# Shaping a minibinder for a Bacillales AMP-binding protein

The target is an AMP-binding protein from Bacillales.

Target sequence: MDIIGERTIIDLLHEKCRLHGDKPFLVFEDNNKKTTMYTYQTFLQKVNKFSRVLLDLGIQKGDRVTLHLPNGSDFIVCWFSLAKVGAVMVPTNILSTANEMEYTIAHSESVLLITEEGYLEKFQSIQSKLPNLKKNIVKPLQK

Starting minibinder: DDDDDDDDDDDVVETFYWPSPDGRIVEIRFTRNGDVIVDAPRDANAYPAIPFVLFLSFFDDGLLRIRVRNN

Co-folded model of the target and the binder:
Amino acid sequence: MDIIGERTIIDLLHEKCRLHGDKPFLVFEDNNKKTTMYTYQTFLQKVNKFSRVLLDLGIQKGDRVTLHLPNGSDFIVCWFSLAKVGAVMVPTNILSTANEMEYTIAHSESVLLITEEGYLEKFQSIQSKLPNLKKNIVKPLQK
Amino acid sequence: DDDDDDDDDDDVVETFYWPSPDGRIVEIRFTRNGDVIVDAPRDANAYPAIPFVLFLSFFDDGLLRIRVRNN
């Protein structure tokens, strides 16, 4: 849970949405030069949608969730979504090996791994060694 | 032709070069109006720079732009 004083980062996002909902906040340009813009409100909509996915997967307050995502808006959406449900984000280096990821997931006691489909093979050989990680890998709702 | 992006560079007041652990460079540029641009290869590790500059943009109501290069 990302707490700043007596507020969470999701509380700050709600305040920004109330005050400046239509204001551009985040622009993502992918490696094909395609640009996506999020206002505070459209960003919140994505966060709410992914938070519902997390709740449907049974994620509870205090659960640790490992993120293995490249640079981009999906990392940020996941960060805020985890904060919204009260889960703990465990960020990782995308270049970490399978063995390094096994250590990180085990020692954080993560119950979920969020990654992209292109990285899934890294985890195939170690998944049986991570009994807490029975709930599976999901990519973010939108690419 | 591609010079339309040069106007953004005219407003840049500071550039930071953040080396990722694999030696590839993440560029973090700050503009006069409070916007922040993170320019990085897709797989270069920009954590924890991205959360830090996102907080700055949040409190300053500045735009955060994430520009991804090919790996």

Every structure and change in binding described here is a computer prediction, not a measurement.

## The helix and its surroundings

Q: What does F55W, in the binder's helix, do to predicted binding?

A: It makes predicted binding much weaker. F55 rests against the target's I9 and W79, and with tryptophan there the binder has no reliable placement. The double ring may be too bulky for this hydrophobic patch.

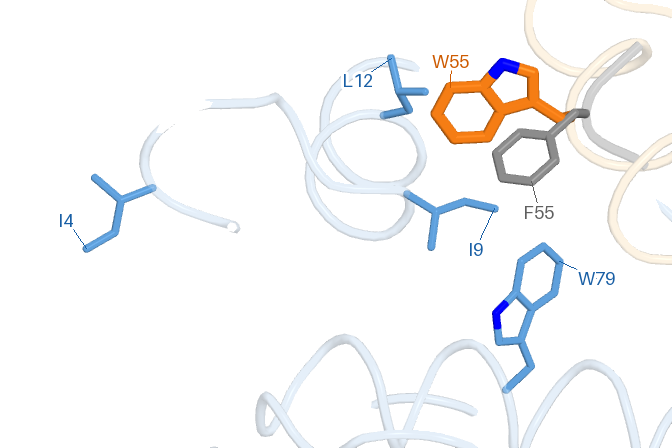
F55W near target I9, L12 and W79, with the old side chain gray, the new one orange and target residues blue. The close-ups each come from a single predicted structure, whose polar contacts are dashed; the text follows the consensus of the predictions, so the two can differ.

Q: How does the starting design respond to D22R in a loop and L63I in the fourth strand?

A: Predicted affinity is lower. R22 only grazes target L95, which D22 lay against. Binder L63 spans target P24, F25, L26 and V27, whereas isoleucine keeps just P24 and V27, perhaps because it branches closer to the backbone. Either substitution could be responsible.

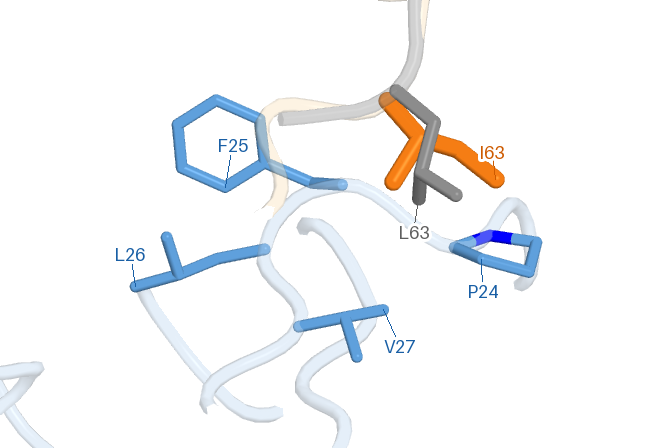
L63I beside target P24, F25, L26 and V27.

Q: Suppose Y47W in a loop, L54Q in the helix and R65E in the fourth strand come together?

A: Predicted affinity is about the same, so the starting design stays. Glutamine gives up L54's hydrophobic contacts with target F25, I76, W79 and F80. Meanwhile the binder shifts, and W47 keeps target F75 while trading P91 for I76 and W79. The larger ring may make up for the missing leucine. E65 still lies against target V27.

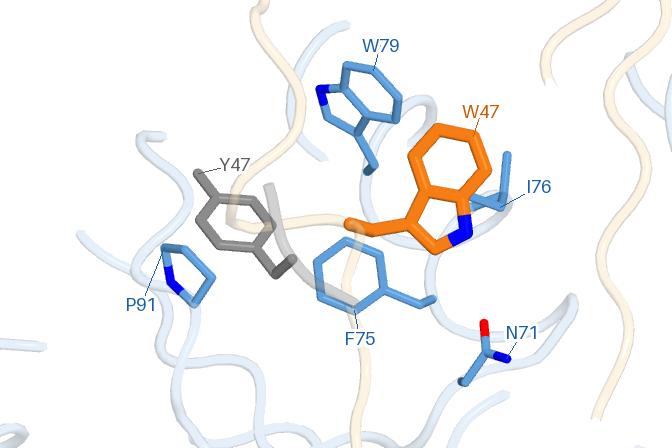
Y47W among target F75, I76, W79 and P91.

Q: What about L54F and F55Y in the helix, with D61S in the following loop?

A: Predicted binding is far weaker, and no dependable complex emerges. Both helix side chains grow where they meet target W79, so crowding is plausible. Serine also cannot form D61's salt bridge to target K16, and these effects cannot be separated.

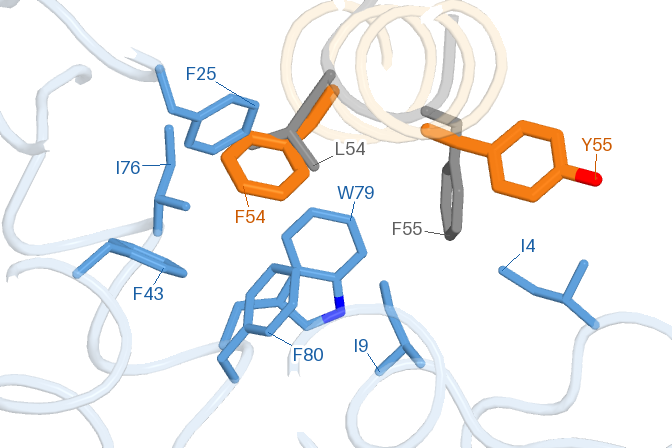
L54F and F55Y near target I9, F25, I76, W79 and F80.

Q: Does P41T, in the third strand, change anything?

A: Yes, predicted affinity is much lower, and the binder's position becomes uncertain. P41 hydrogen-bonds to target N71 through its backbone. Threonine could in principle do likewise, which suggests that proline's rigid ring helps hold the chain in a suitable shape.

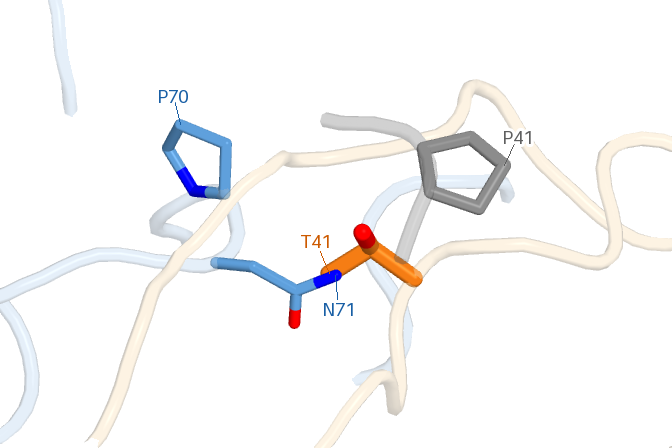
P41T, laid onto the earlier design's pose, beside target P70 and N71.

Q: What happens when F58I replaces a ring in the helix with a branched side chain?

A: Predicted binding is stronger, and this mutant becomes the best design so far. Like phenylalanine, I58 touches target K16, F25, Y40 and F80, but it exchanges L13 for L12 and loses a backbone hydrogen bond to K16. Binder F55 also gains target L12 while leaving W79. The smaller hydrophobic residue may let the helix settle more comfortably.

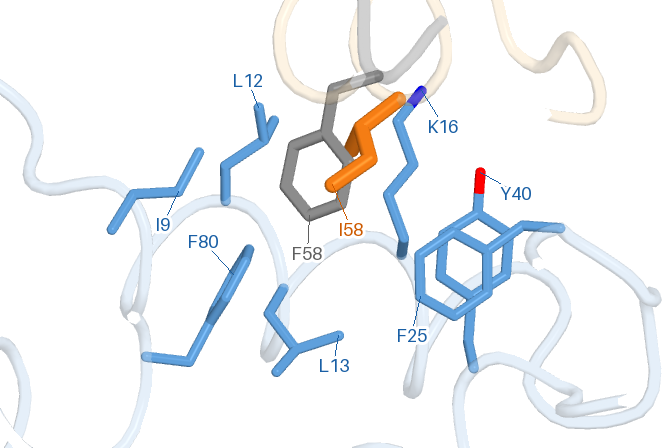
F58I among target L12, L13, K16, F25, Y40 and F80.

## The paired strand and the hydrophobic face

Q: With F58I carried forward, how do F55N in the helix and I66L in the fourth strand fare?

A: Predicted affinity is far lower, with no trustworthy binding arrangement. Asparagine puts a small polar group where F55 covers target I9 and L12, probably a poor match. Leucine reshapes a side chain that fits against target L26 and F28, and may share the blame.

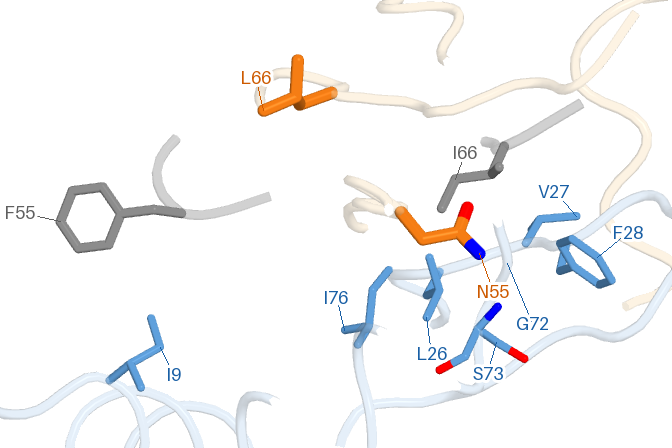
I66L and F55N, overlaid on the earlier pose, near target I9, L26, V27 and F28.

Q: And if the helix takes L54E while the strand takes I66V?

A: This mutant has much weaker predicted binding and cannot be placed reliably. Glutamate brings a charge to L54's seat among target F25, I76, W79 and F80, where burial is likely to be costly. Valine also shortens the side chain reaching target L26 and F28, so the charge may not be the only cause.

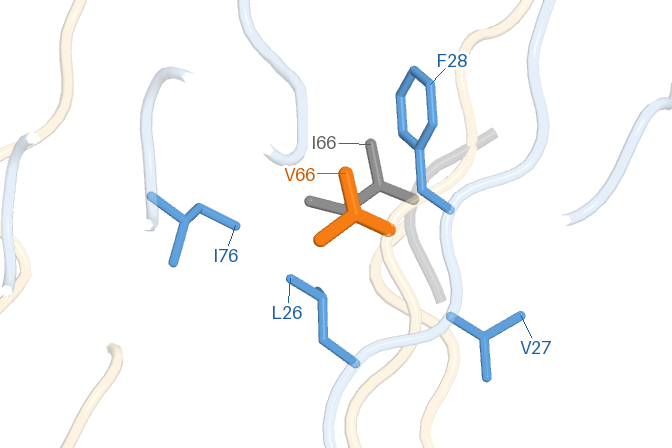
I66V beside target L26, V27, F28 and I76.

Q: What does L64S, in the fourth strand, do by itself?

A: Predicted affinity is much lower, and the complex is no longer well defined. L64 pairs its backbone with target F25 and V27, as in a β-sheet, and leans on L26. Serine has the same backbone groups, so the hydrophobic side chain appears necessary to support the pairing or the binder's own fold.

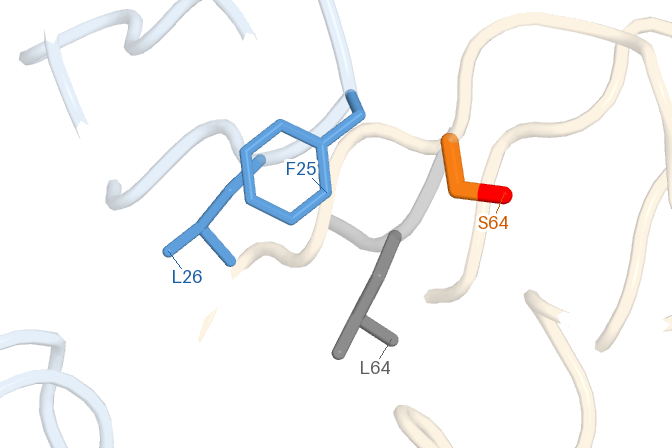
L64S, superimposed on the earlier pose, next to target F25 and L26.

Q: I50L swaps a helix residue for its isomer. What is the result?

A: Far weaker predicted binding. I50 sits against target N71 and I76, while leucine meets F75 instead. Binder P51 then loses target F75, and binder L54 loses target F25. Since size is unchanged, the position of the branch seems to matter for how the helix sits.

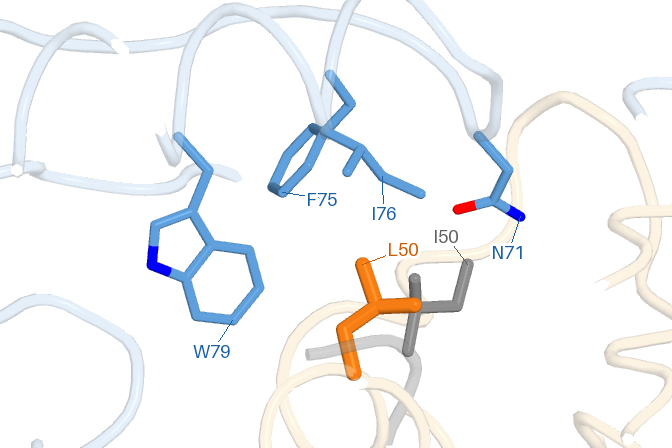
I50L among target N71, F75, I76 and W79.

Q: Where does F55Y lead when joined by L64D and V68I in the fourth strand?

A: To much lower predicted affinity and an unresolved placement. Aspartate puts a charge where leucine covered target L26, and tyrosine adds a hydroxyl near target I9 and L12. Isoleucine enlarges the side chain lying on target F28 and D30. Earlier single substitutions cast suspicion on positions 55 and 64, while V68I's own effect is unknown.

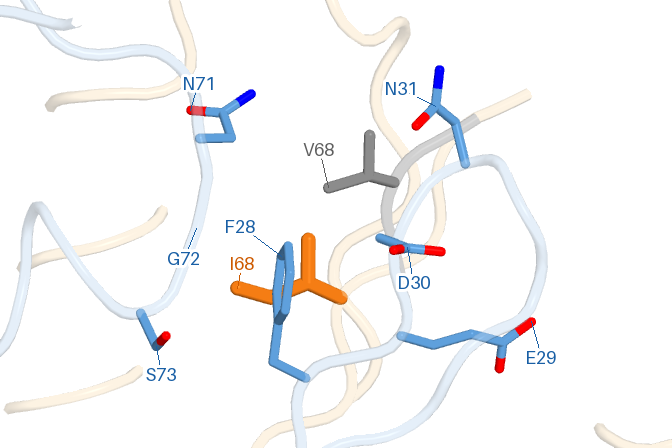
V68I, laid onto the earlier pose, near target F28, E29, D30 and N31.

Q: What follows from I58L in the helix and D61P in the loop after it?

A: Predicted binding is much weaker, without a convincing docked structure. Leucine alters the shape that fits among target L12, K16, F25, Y40 and F80. Proline removes the carboxylate that engages target K16 and H20, and may restrict a loop whose backbone bonds to target K23. Either could upset the fit.

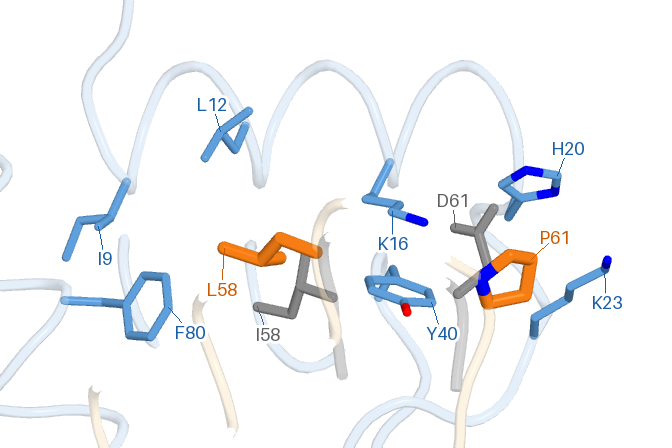
I58L and D61P near target L12, K16, H20, K23, Y40 and F80.

Q: How about S57A in the helix with R67F in the fourth strand?

A: Here predicted affinity is far lower. Position 57 only brushes target Y40 in either form. F67 still touches target E29 but cannot make arginine's salt bridge, and binder I58 and R65 lose target Y40 and V27, respectively. The missing charge pair is a plausible cause, though it is not tested alone.

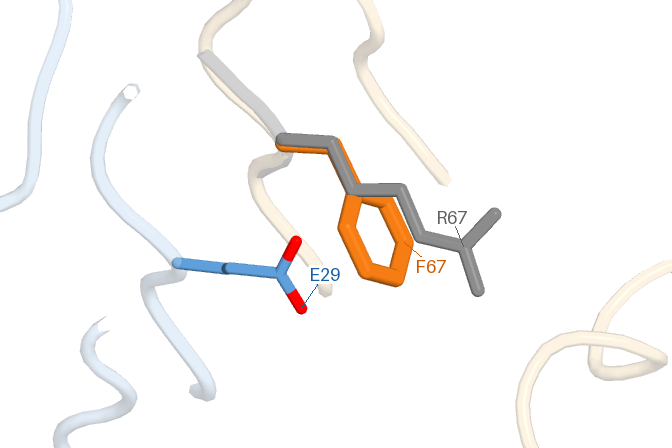
R67F beside target E29.

Q: What comes of pairing R42F in a loop with L64H in the strand?

A: Much weaker predicted binding, with no settled position on the target. Phenylalanine cannot reproduce R42's salt bridge to target E116 or its hydrogen bond to Y119. Histidine sets a polar ring where leucine met target L26. Both mismatches could contribute.

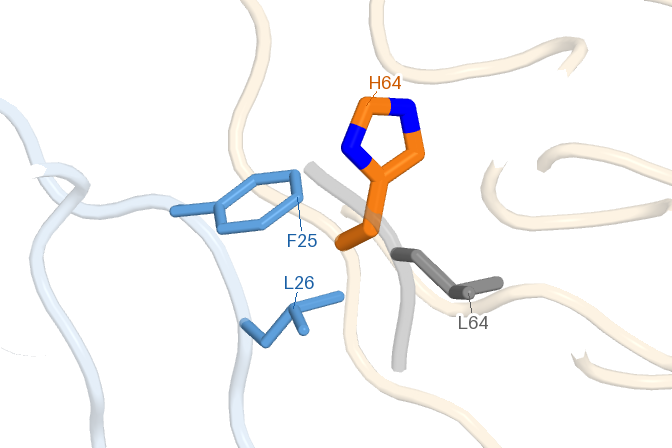
L64H next to target F25 and L26.

Q: Which way do D22Y in a loop and L63I and I66F in the strand move the prediction?

A: Toward lower predicted affinity. Y22 retains target L95, but I63 again lets go of target F25. F66 preserves the backbone bonds to target V27 and E29 and the contact with F28, yet loses L26. The strand stays paired, though its side chains seem to fit less closely.

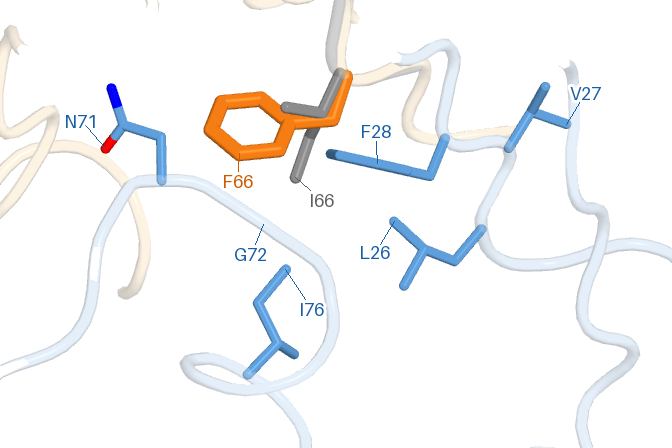
I66F near target L26, V27, F28 and I76.

Q: What if F55Y comes with only R65K, in the strand?

A: Predicted binding is again far weaker, and the binder's placement is in doubt. Lysine keeps the charge and long chain of R65, which lies on target V27. The hydroxyl added near target I9 and L12 is the likelier problem, since every mutant altering F55 fares badly.

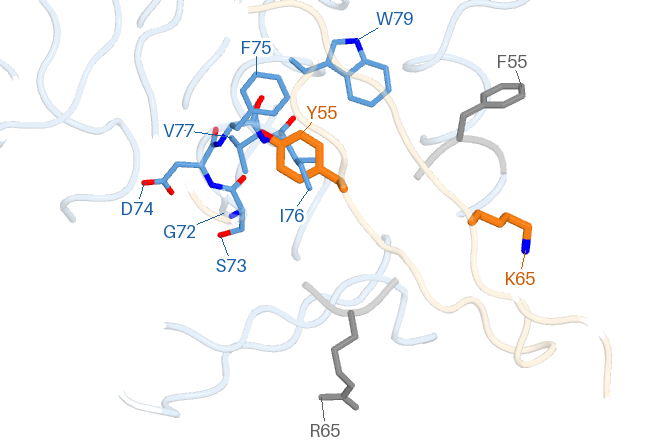
F55Y and R65K, overlaid on the earlier pose, with target F75, I76 and W79.

## The loops and the ends of the strand

Q: What is the effect of V53A in the helix and R69F at the end of the fourth strand?

A: Predicted affinity is higher, and both join the best design so far. Position 53 makes no lasting target contact, and position 69 only skims target N31, before and after. Elsewhere, binder R42 gains target N31 and binder L63 regains L26, while other contacts disappear. The contacts do not clearly explain the gain.

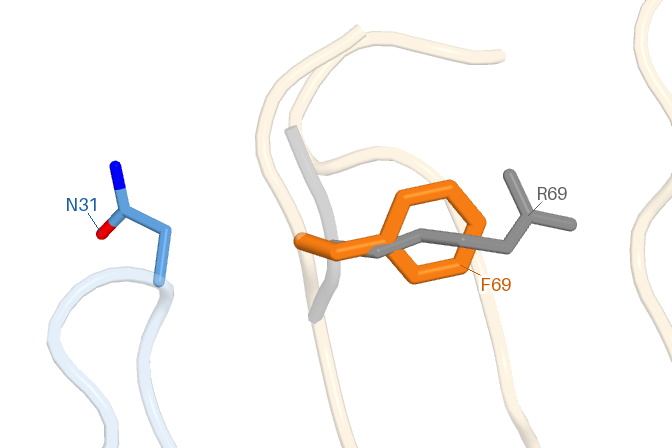
R69F beside target N31.

Q: On that design, how do R42N in the loop and L63I and L64F in the strand perform?

A: They give weaker predicted binding. N42 loses arginine's salt bridge to target E116 and its backbone bond to N71, while I63 drops target F25 and L26. F64 keeps its pairing and adds target I76, so the other two substitutions look more likely to be at fault.

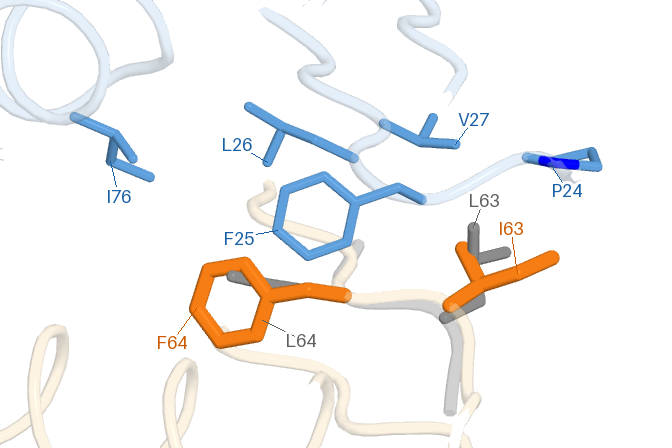
L64F and L63I near target P24, F25, L26, V27 and I76.

Q: What do the loop substitutions Y47F, D61G and N70D do together?

A: Predicted binding is stronger, and all three are kept. F47 holds target F75 and P91 without the hydroxyl, and D70 preserves the hydrogen bond to target N31. G61 gives up target K16 and H20 but retains its backbone bond to K23. Nearby, binder I58 gains target L13 and F80, and the backbone of binder F59 bonds to target K16. Glycine may ease the turn out of the helix, though no single substitution can be credited.

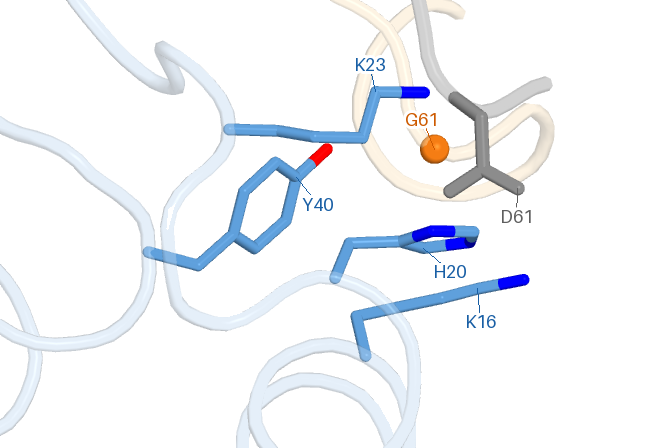
D61G near target K16, H20, K23 and Y40.

## The whole interface

The best design overall carries Y47F, V53A, F58I, D61G, R69F and N70D, and its predicted affinity is much higher than the starting design's.

Final sequence: DDDDDDDDDDDVVETFYWPSPDGRIVEIRFTRNGDVIVDAPRDANAFPAIPFALFLSIFDGGLLRIRVFDN

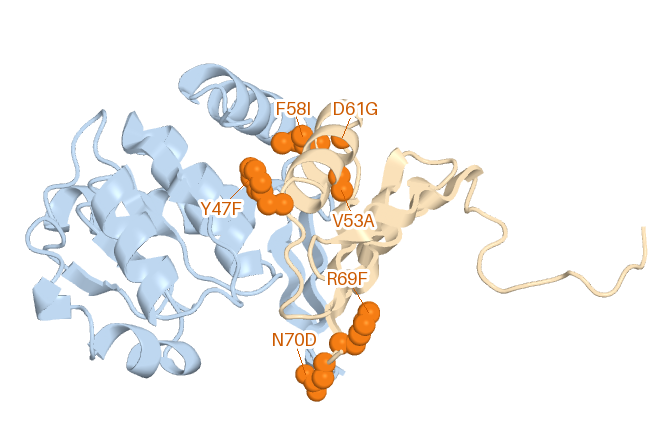
The final complex, with the target pale blue, the binder pale orange and side chains that differ from the start as orange spheres.

The predictions favor a closely fitted hydrophobic face on the binder's helix: I50 against target I76, L54 among F25, I76, W79 and F80, F55 against I9, and I58 by L12 and L13. Isoleucine is preferred to leucine at 50 and to phenylalanine at 58. Glutamine at 54 is tolerated in a mutant where W47 covers part of the same surface.

They also favor a binder strand whose backbone pairs with target F25, V27 and E29, carrying L63, L64, I66 and V68, with R67 beside target E29. Around target N71, the preferred binder has a rigid P41, a positive R42 reaching target E116, and an aromatic residue at 47 on target F75 and P91. The salt bridge from binder position 61 appears dispensable.

The predictions argue against larger or more polar residues at binder position 55 and polar ones at 64. With less certainty, because these substitutions come only in combinations, they also disfavor a charge at 54, proline at 61, isoleucine at 63, and replacing R42, I66 or R67.